# Mutational analysis of an antibody Fv modelled against Cas2

The target is bacterial Cas2, a CRISPR-associated endoribonuclease. The site spans helices, strands and loops, and combines hydrophobic side chains with glutamates and lysines.

Target sequence: MFYLVCFDIVDDSSRQKVAKALKGYGTRVQKSVFECPELTEKQFLKLKEKMEGLIDSGEDSVRYYRLCGQCLPQCELSGFGERPQKRNYKVL

Starting Fv: VH: EVQLVQSGAEVKKPGASVKVSCKASGYNFLLGLAHWVRQAPGQGLEWIGYILPIFGTITYRRKFQGRVTMTADTSTSTVYMELSSLRSEDTAVYYCARRGEGGEPPGFVYWGQGTLVTVSS VL: DVQVTQSPSSLSASVGDRVTITCRSSQSVKDVLGDDRLSWYLHKPGKAPQLLIYEASNRASGVPDRFSGSGSGTDFTLTISSLQPEDFATYYCQQSLNMQWTFGQGTKVEIK

Predicted starting complex, target first:
């Protein structure tokens, strides 16, 4: 299962522990965003339980976006990590 | 059925580059990590790195950083590994590999047939 | 960088023998979710490697039950309960902690 995991965590120690757990299952692609491309259902449930134990539910959040194979080809990237394209210059 | 079909054997001179391809079929190419592993003659297996094809997200083993480039062509379901500044020690069979589908356990279940790269000195 | 070391480097055994191969990691390969990130592979000349064991002790699909894995943390064992002629191969352990993969140096099993 492909999950995009996004977090907003106030406490620095808790935020570091969340990031450490996510590094075992995905790649950090932005400051608070991990791409977890190959989670099993068991791993996802364990990861979710781990996150819930690490955060303060009153001020912190973790969002788990499951991306389907039909939607993924429509995702786009701008800026860092974008491959340079030879620009076809059009004078209109 | 998942298949990983690699490009043919190559012979290169020291200092050259080689680009090996791996075409995938029968699995969701965009969702899985594509790994590269090599085995030099008389040596063990050595992991090189992976690419996530949908975004081109890469991780290389530190030993290969600066010499390896992995790319993907999503329109042809093909990943590439390019190794530059070749040395005789880079003579090896190069494999592409991936884990099982979706919720399957971790581990490299699917492997390409291997590509022999020979660096003649 | 997590290193894994196998013992022995090679062995000879007869059909029907019990064979054990050990794998030791330079640090614990247990992840923050409590799973041991250790796998075992079989590799025969001219063929691609085959996954035998994942997460230290789970047999991959289609793998005969004479193969079993055990251990946790830093010390792991692959056991072949009754060696068969087709089990002549080189065996590798592999760790996968923190999205990094490292193979052991291999153990060559020769059947005599």
């Amino acid at each position: 299962m492909f999950y995009l995991v996004c977090f907003d965590i106030v406490d620095d120690s808790s935020r570091q522990k969340v990031a450490k757990a996510l590094k075992g299952y995905g790649t950090r692609v932005q400051k608070s965003v991990f791409e977890c491309p190959e989670l099993t259902e068991k791993q996802f449930l364990k990861l979710k339980e781990k996150m819930e134990g690490l955060i303060d539910s009153g001020e912190d959040s973790v969002r788990y976006y499951r991306l389907c194979g039909q939607c993924l080809p429509q995702c786009e990237l701008s800026g860092f990590g974008e491959r340079p394209q030879k620009r076809n210059y059009k004078v209109l | 059925e998942v298949q990983l079909v690699q490009s043919g054997a190559e012979v290169k001179k020291p200092g050259a580059s080689v680009k090996v391809s791996c075409k995938a079929s029968g699995y969701n190419f965009l969702l899985g990590l594509a790994h590269w592993v090599r085995q030099a003659p008389g040596q063990g297996l050595e992991w090189i790195g992976y690419i996530l094809p949908i975004f081109g997200t890469i991780t290389y083993r530190r030993k290969f950083q600066g010499r390896v480039t992995m790319t993907a062509d999503t329109s042809t379901s093909t990943v590439y590994m390019e190794l530059s500044s070749l040395r005789s020690e880079d003579t090896a069979v190069y494999y592409c590999a991936r884990r099982g589908e979706g919720g399957e356990p971790p581990g490299f279940v699917y492997w390409g047939q291997g590509t022999l790269v020979t660096v003649s000195s | 960088d997590v290193q894994v070391t196998q013992s022995p480097s090679s062995l000879s055994a007869s059909v029907g023998d019990r064979v054990t191969i050990t794998c030791r990691s330079s640090q614990s390969v247990k992840d923050v979710l409590g799973d041991d990130r250790l796998s075992w592979y079989l590799h025969k000349p001219g063929k691609a490697p085959q996954l035998l064991i994942y997460e230290a002790s789970n047999r991959a699909s289609g793998v005969p039950d004479r193969f079993s894995g055990s251990g946790s943390g830093t010390d792991f064992t692959l056991t072949i309960s009754s060696l068969q002629p087709e089990d002549f191969a080189t065996y590798y352990c592999q760790q996968s902690l923190n999205m990094q993969w490292t193979f052991g140096q291999g153990t060559k099993v020769e059947i005599k």

All structures and outcomes come from computational prediction, and none has been checked by experiment. Numbering is sequential along each chain. Binder residues carry the prefix VH or VL, and unprefixed residues belong to Cas2. Each round is compared with the baseline, the best design up to that point.

## Contacts around Cas2 E38 and Y25

In round 1, the VH R99S, VL L33D variant is predicted to recognize Cas2 far more poorly. In the baseline, VH R99 hydrogen-bonds to the E38 backbone, while VL L33 nestles among Y25, K46, L47 and K50. The variant has no reliable pose. Serine probably lacks the reach of arginine, and aspartate puts charge where nonpolar packing was, but their effects cannot be separated.

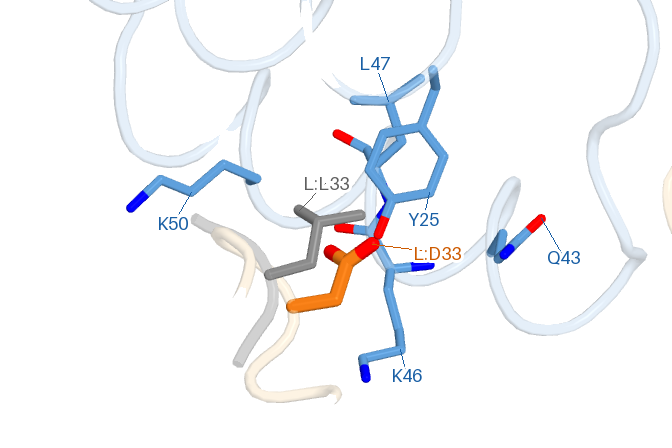
VL L33D is overlaid on the baseline pose, with the old side chain gray, the new one orange, and Cas2 Y25, K46, L47 and K50 blue. The close-ups each come from a single predicted structure, whose polar contacts are dashed; the text counts only contacts that most of the models share.

In round 2, VH F55L with VL D31F and VL M99Y likely disfavors complex formation strongly. Originally, VH F55 lies against F2, E35, L72 and C75, VL D31 hydrogen-bonds to Y25, and VL M99 covers G24 to G26. The variant cannot be placed confidently. Reduced packing, a lost hydrogen bond or crowding by the new rings could each contribute.

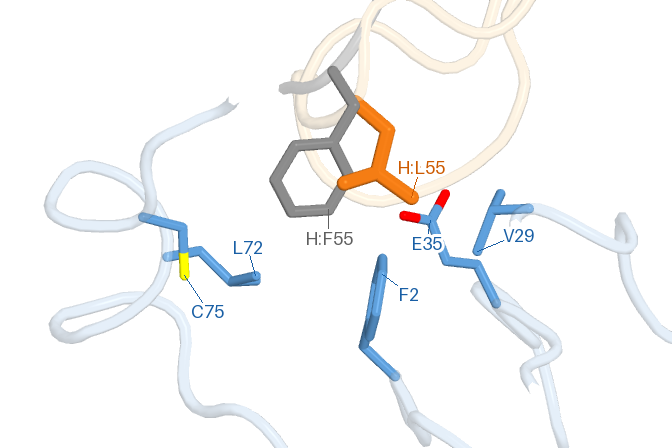
VH F55L is overlaid on the baseline pose beside Cas2 F2, E35, L72 and C75.

In round 3, the VH L33R variant shows greatly reduced predicted binding. The leucine rests on P37 and E38 and bonds to E38 through its backbone. Arginine might seem to complement that glutamate, yet no dependable pose emerges, suggesting that a long, charged side chain fits poorly here.

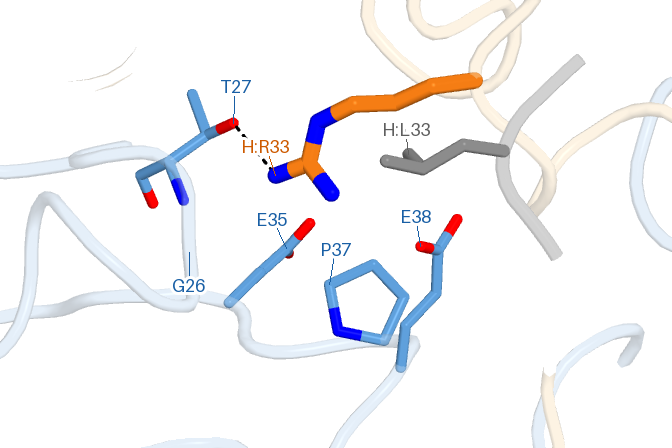
VH L33R is shown with Cas2 E35, P37 and E38.

## The VH loops and the interface periphery

Round 4 tests VH P106T against Cas2: a gain in predicted affinity, making this the new baseline. Both residues only graze Q43, but elsewhere in CDR-H3, VH R99 gains a salt bridge to E38. Removing proline's backbone constraint may let the loop settle differently.

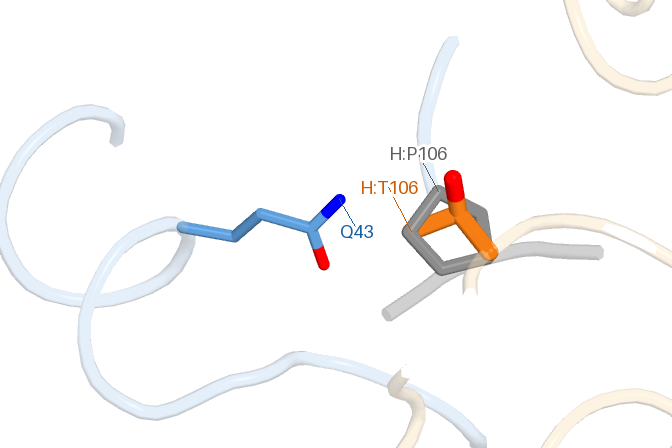
VH P106T is shown beside Cas2 Q43.

In round 5, with VH L31I and VH T106I, modelled recognition is essentially intact, and the baseline stays. VH I31 keeps the leucine's contact with L72 but loses G69, and VH I106 still only brushes Q43. The threonine hydroxyl therefore seems dispensable.

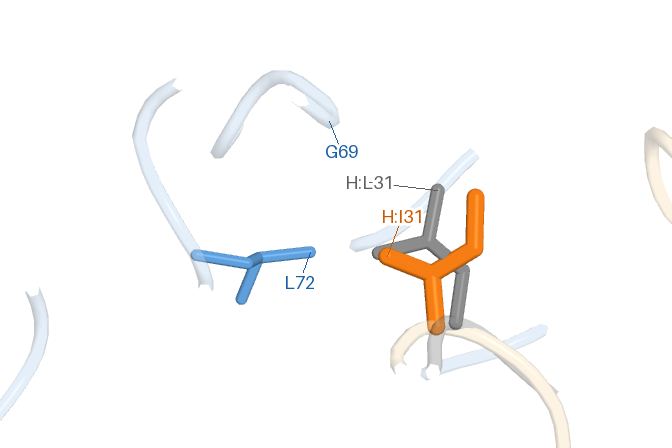
VH L31I is shown with Cas2 G69 and L72.

In round 6, combining VH Y27R, VH G32Y and VH I58M likely disfavors complex formation. VH Y32 leans on E38, which the glycine scarcely reached, while VH R27 loses a marginal E38 contact and VH position 58 remains without a stable partner. Elsewhere, the VH R99 salt bridge disappears, as does packing of VH L52 on F2 and VL M99 on G24, so the cost may be indirect.

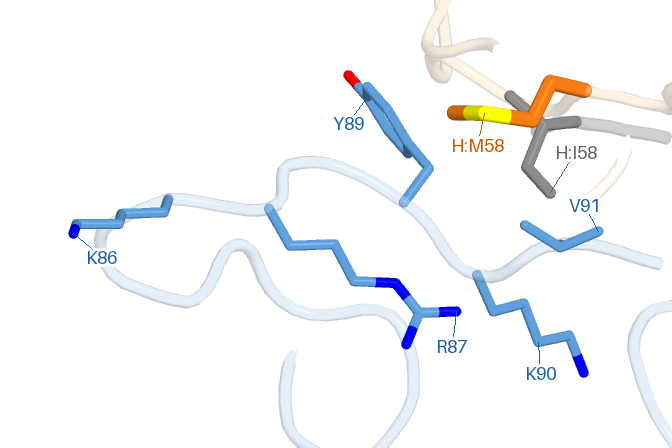
VH I58M is shown with Cas2 R87, Y89 and K90.

In round 7, the VL Q100I, VL W101Y variant shows improved computed binding and becomes the baseline. Neither CDR-L3 position touches Cas2 consistently before or after, so the contacts leave this gain unexplained.

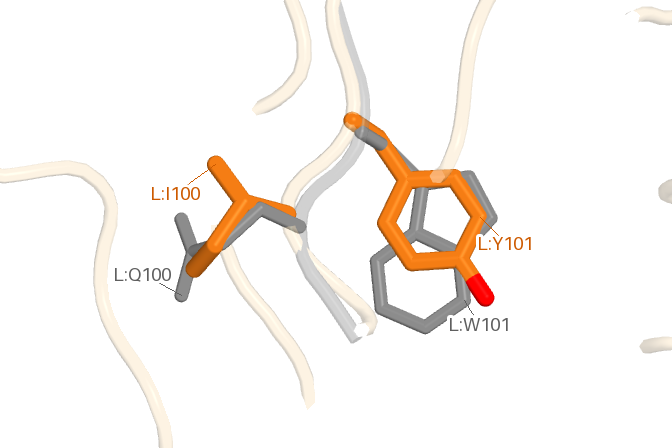
VL Q100I and VL W101Y are shown, with no Cas2 residue near enough to draw.

Round 8 tests VH L30Y with VL D35I: little change in predicted affinity, and neither is kept. Tyrosine meets P73 as leucine did. VL I35 replaces the salt bridge to K46 with packing, and VL R37 gains contact with Y25, which may offset the lost charge pair.

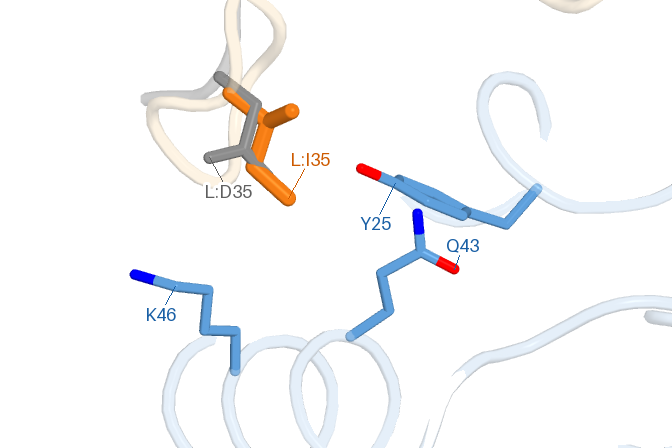
VL D35I is shown with Cas2 Y25, Q43 and K46.

In round 9, with VH P105E, VH F108W and VL V29I, predicted recognition is better, and all three enter the baseline. None of these positions contacts Cas2 steadily in either design, but the pose shifts. VH E104 now hydrogen-bonds to T40 and the E41 backbone. These bonds may outweigh both its closeness to the negative charge of E41 and the loss of the VH R99 salt bridge.

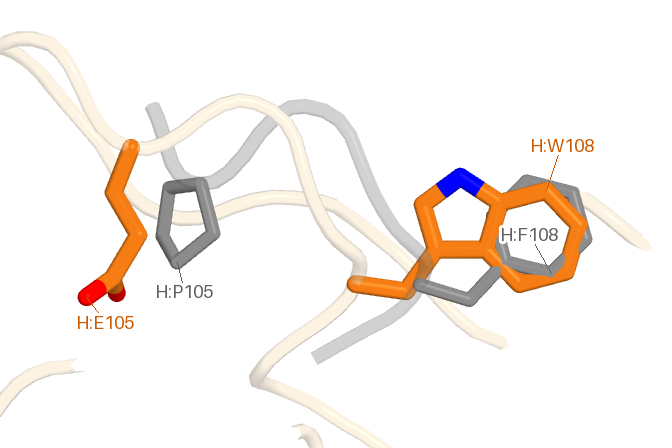
VH P105E and VH F108W are shown, with no Cas2 residue within drawing range.

## CDR-H1, CDR-H2 and the patch around Cas2 L72

In round 10, VH N28F with VH G56P likely leaves complex formation about the same, and the baseline stands. Glancing contacts vanish, from VH N28 to G69 and from VH G56 to R83 and Q85. In a shifted pose, VH Y50 hydrogen-bonds to T27, VH I54 reaches C75, and VH F55 trades F2 for L77. These changes apparently balance.

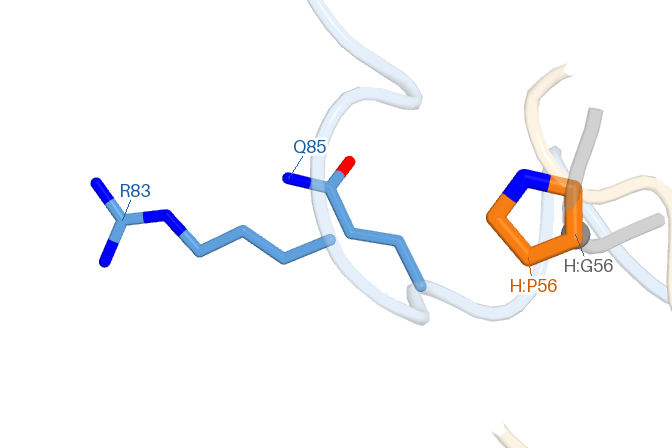
VH G56P is shown with Cas2 R83 and Q85.

In round 11, the VH L31W, VH L33N, VH I54F variant shows reduced predicted binding. The pose moves, and VH W31 lies on E38 rather than G69 and L72. VH N33 keeps its backbone bond to E38 but loses P37. VH F54 retains L72 and adds F2, C75 and a backbone hydrogen bond to R83. Withdrawing VH position 31 from the hydrophobic patch may cost more than these additions return, although no mutation is isolated.

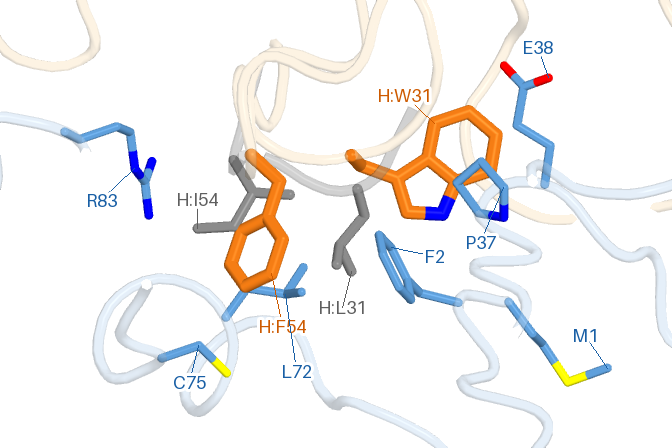
VH I54F and VH L31W are shown with Cas2 F2, E38, L72, C75 and R83.

Round 12 tests VH L30N, VH I54V and VH F55Y: no appreciable change in computed affinity, and none is retained. VH N30 still meets P73, and VH V54 touches P73 as well as L72. VH Y55 preserves the ring's packing and adds a hydrogen bond to the L72 backbone, while VH L52 loses F2. Largely conserved packing probably explains the tolerance.

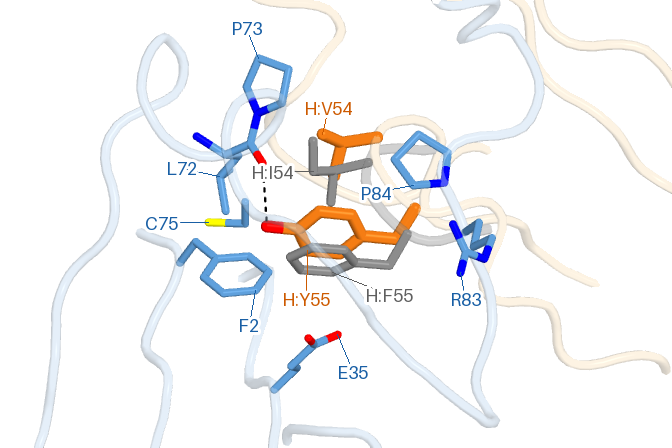
VH F55Y and VH I54V are shown with Cas2 F2, E35, L72, P73 and C75.

## CDR-L1 and the Cas2 helices

In round 13, with VL D31I and VL V32E, modelled recognition is poorer. VL I31 still touches Y25, but its side chain cannot hydrogen-bond. VL E32 gives up the valine's packing on K20 and A21 for a salt bridge to K50, and VL M99 loses G24. The new charge pair appears insufficient compensation.

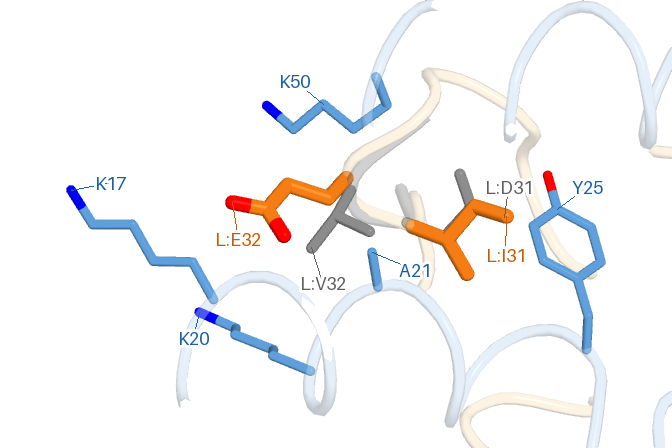
VL V32E and VL D31I are shown with Cas2 K20, A21, Y25 and K50.

## The surface around Cas2 F2 and P37

In round 14, VH L31M with VH L33V likely favors complex formation, and both join the baseline. VH M31 keeps G69 and L72 and also reaches F2. The smaller VH V33 stops packing against P37 and E38 but retains the backbone bond. As the pose shifts, VH F55 moves from F2 and E35 to E76 and L77. Flexible methionine may fill the patch better, or valine may allow the repositioning.

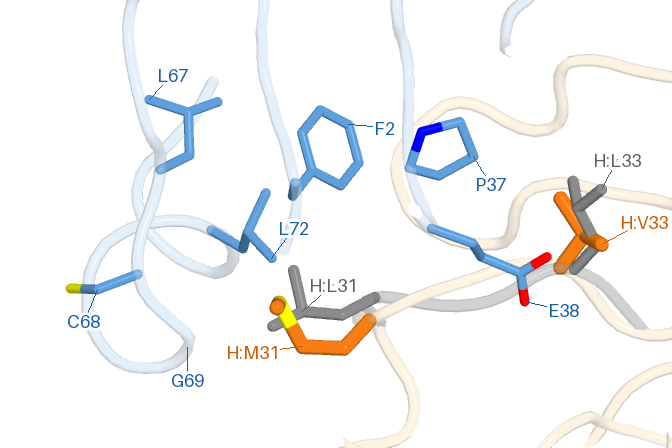
VH L31M and VH L33V are shown with Cas2 F2, P37, E38, G69 and L72.

In round 15, the VH V33R, VH L52R, VL I100Y variant shows greatly reduced predicted binding and is not kept. In the baseline, VH V33 bonds to E38, VH L52 sits against F2, E35 and P37, and VL I100 skims L92. The variant yields no trustworthy pose. Arginine at VH position 33 may be enough to cause this, as in round 3, and a second charge in place of VH L52 could compound it.

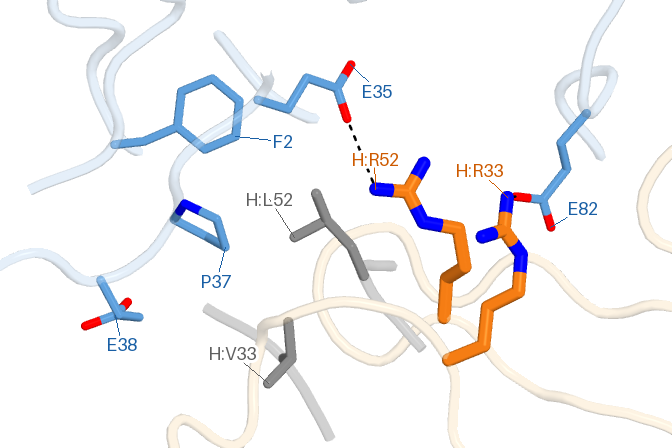
VH L52R and VH V33R are shown with Cas2 F2, E35, P37 and E38.

## The interface as a whole

The best design is the round 14 variant, predicted to be far better than the start. It carries VH L31M, VH L33V, VH P105E, VH P106T, VH F108W, VL V29I, VL Q100I and VL W101Y, and its interface is modelled with confidence.

Final Fv: VH: EVQLVQSGAEVKKPGASVKVSCKASGYNFLMGVAHWVRQAPGQGLEWIGYILPIFGTITYRRKFQGRVTMTADTSTSTVYMELSSLRSEDTAVYYCARRGEGGEETGWVYWGQGTLVTVSS VL: DVQVTQSPSSLSASVGDRVTITCRSSQSIKDVLGDDRLSWYLHKPGKAPQLLIYEASNRASGVPDRFSGSGSGTDFTLTISSLQPEDFATYYCQQSLNMIYTFGQGTKVEIK

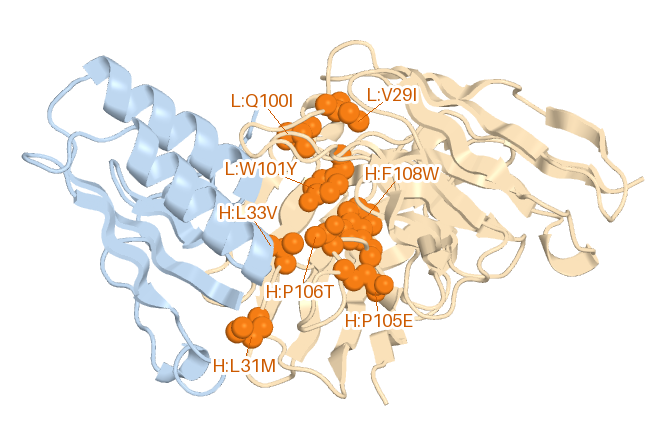
The final complex shows Cas2 in pale blue and the Fv in pale orange, with side chains that differ from the start as orange spheres.

The predictions favor hydrophobic coverage of the Cas2 patch around F2, L72 and C75, using aliphatic side chains at VH positions 31, 52 and 54 and an aromatic ring at VH position 55. Near E38, they favor valine or leucine at VH position 33 and retention of VH R99, with VH E104 hydrogen-bonding to T40 and the adjoining backbone. Around Y25, they favor a hydrogen-bonding VL D31 alongside nonpolar VL V32, VL L33 and VL M99. VH position 30 and VL position 35 appear tolerant, and CDR-H3 and CDR-L3 positions with little direct contact can still offer gains.

The clearest change to avoid is arginine at VH position 33. On evidence from combined mutations only, the predictions also discourage a bulky ring at VH position 31 and charge in place of VH L52, VL V32 or VL L33, even when Cas2 offers an opposite charge nearby.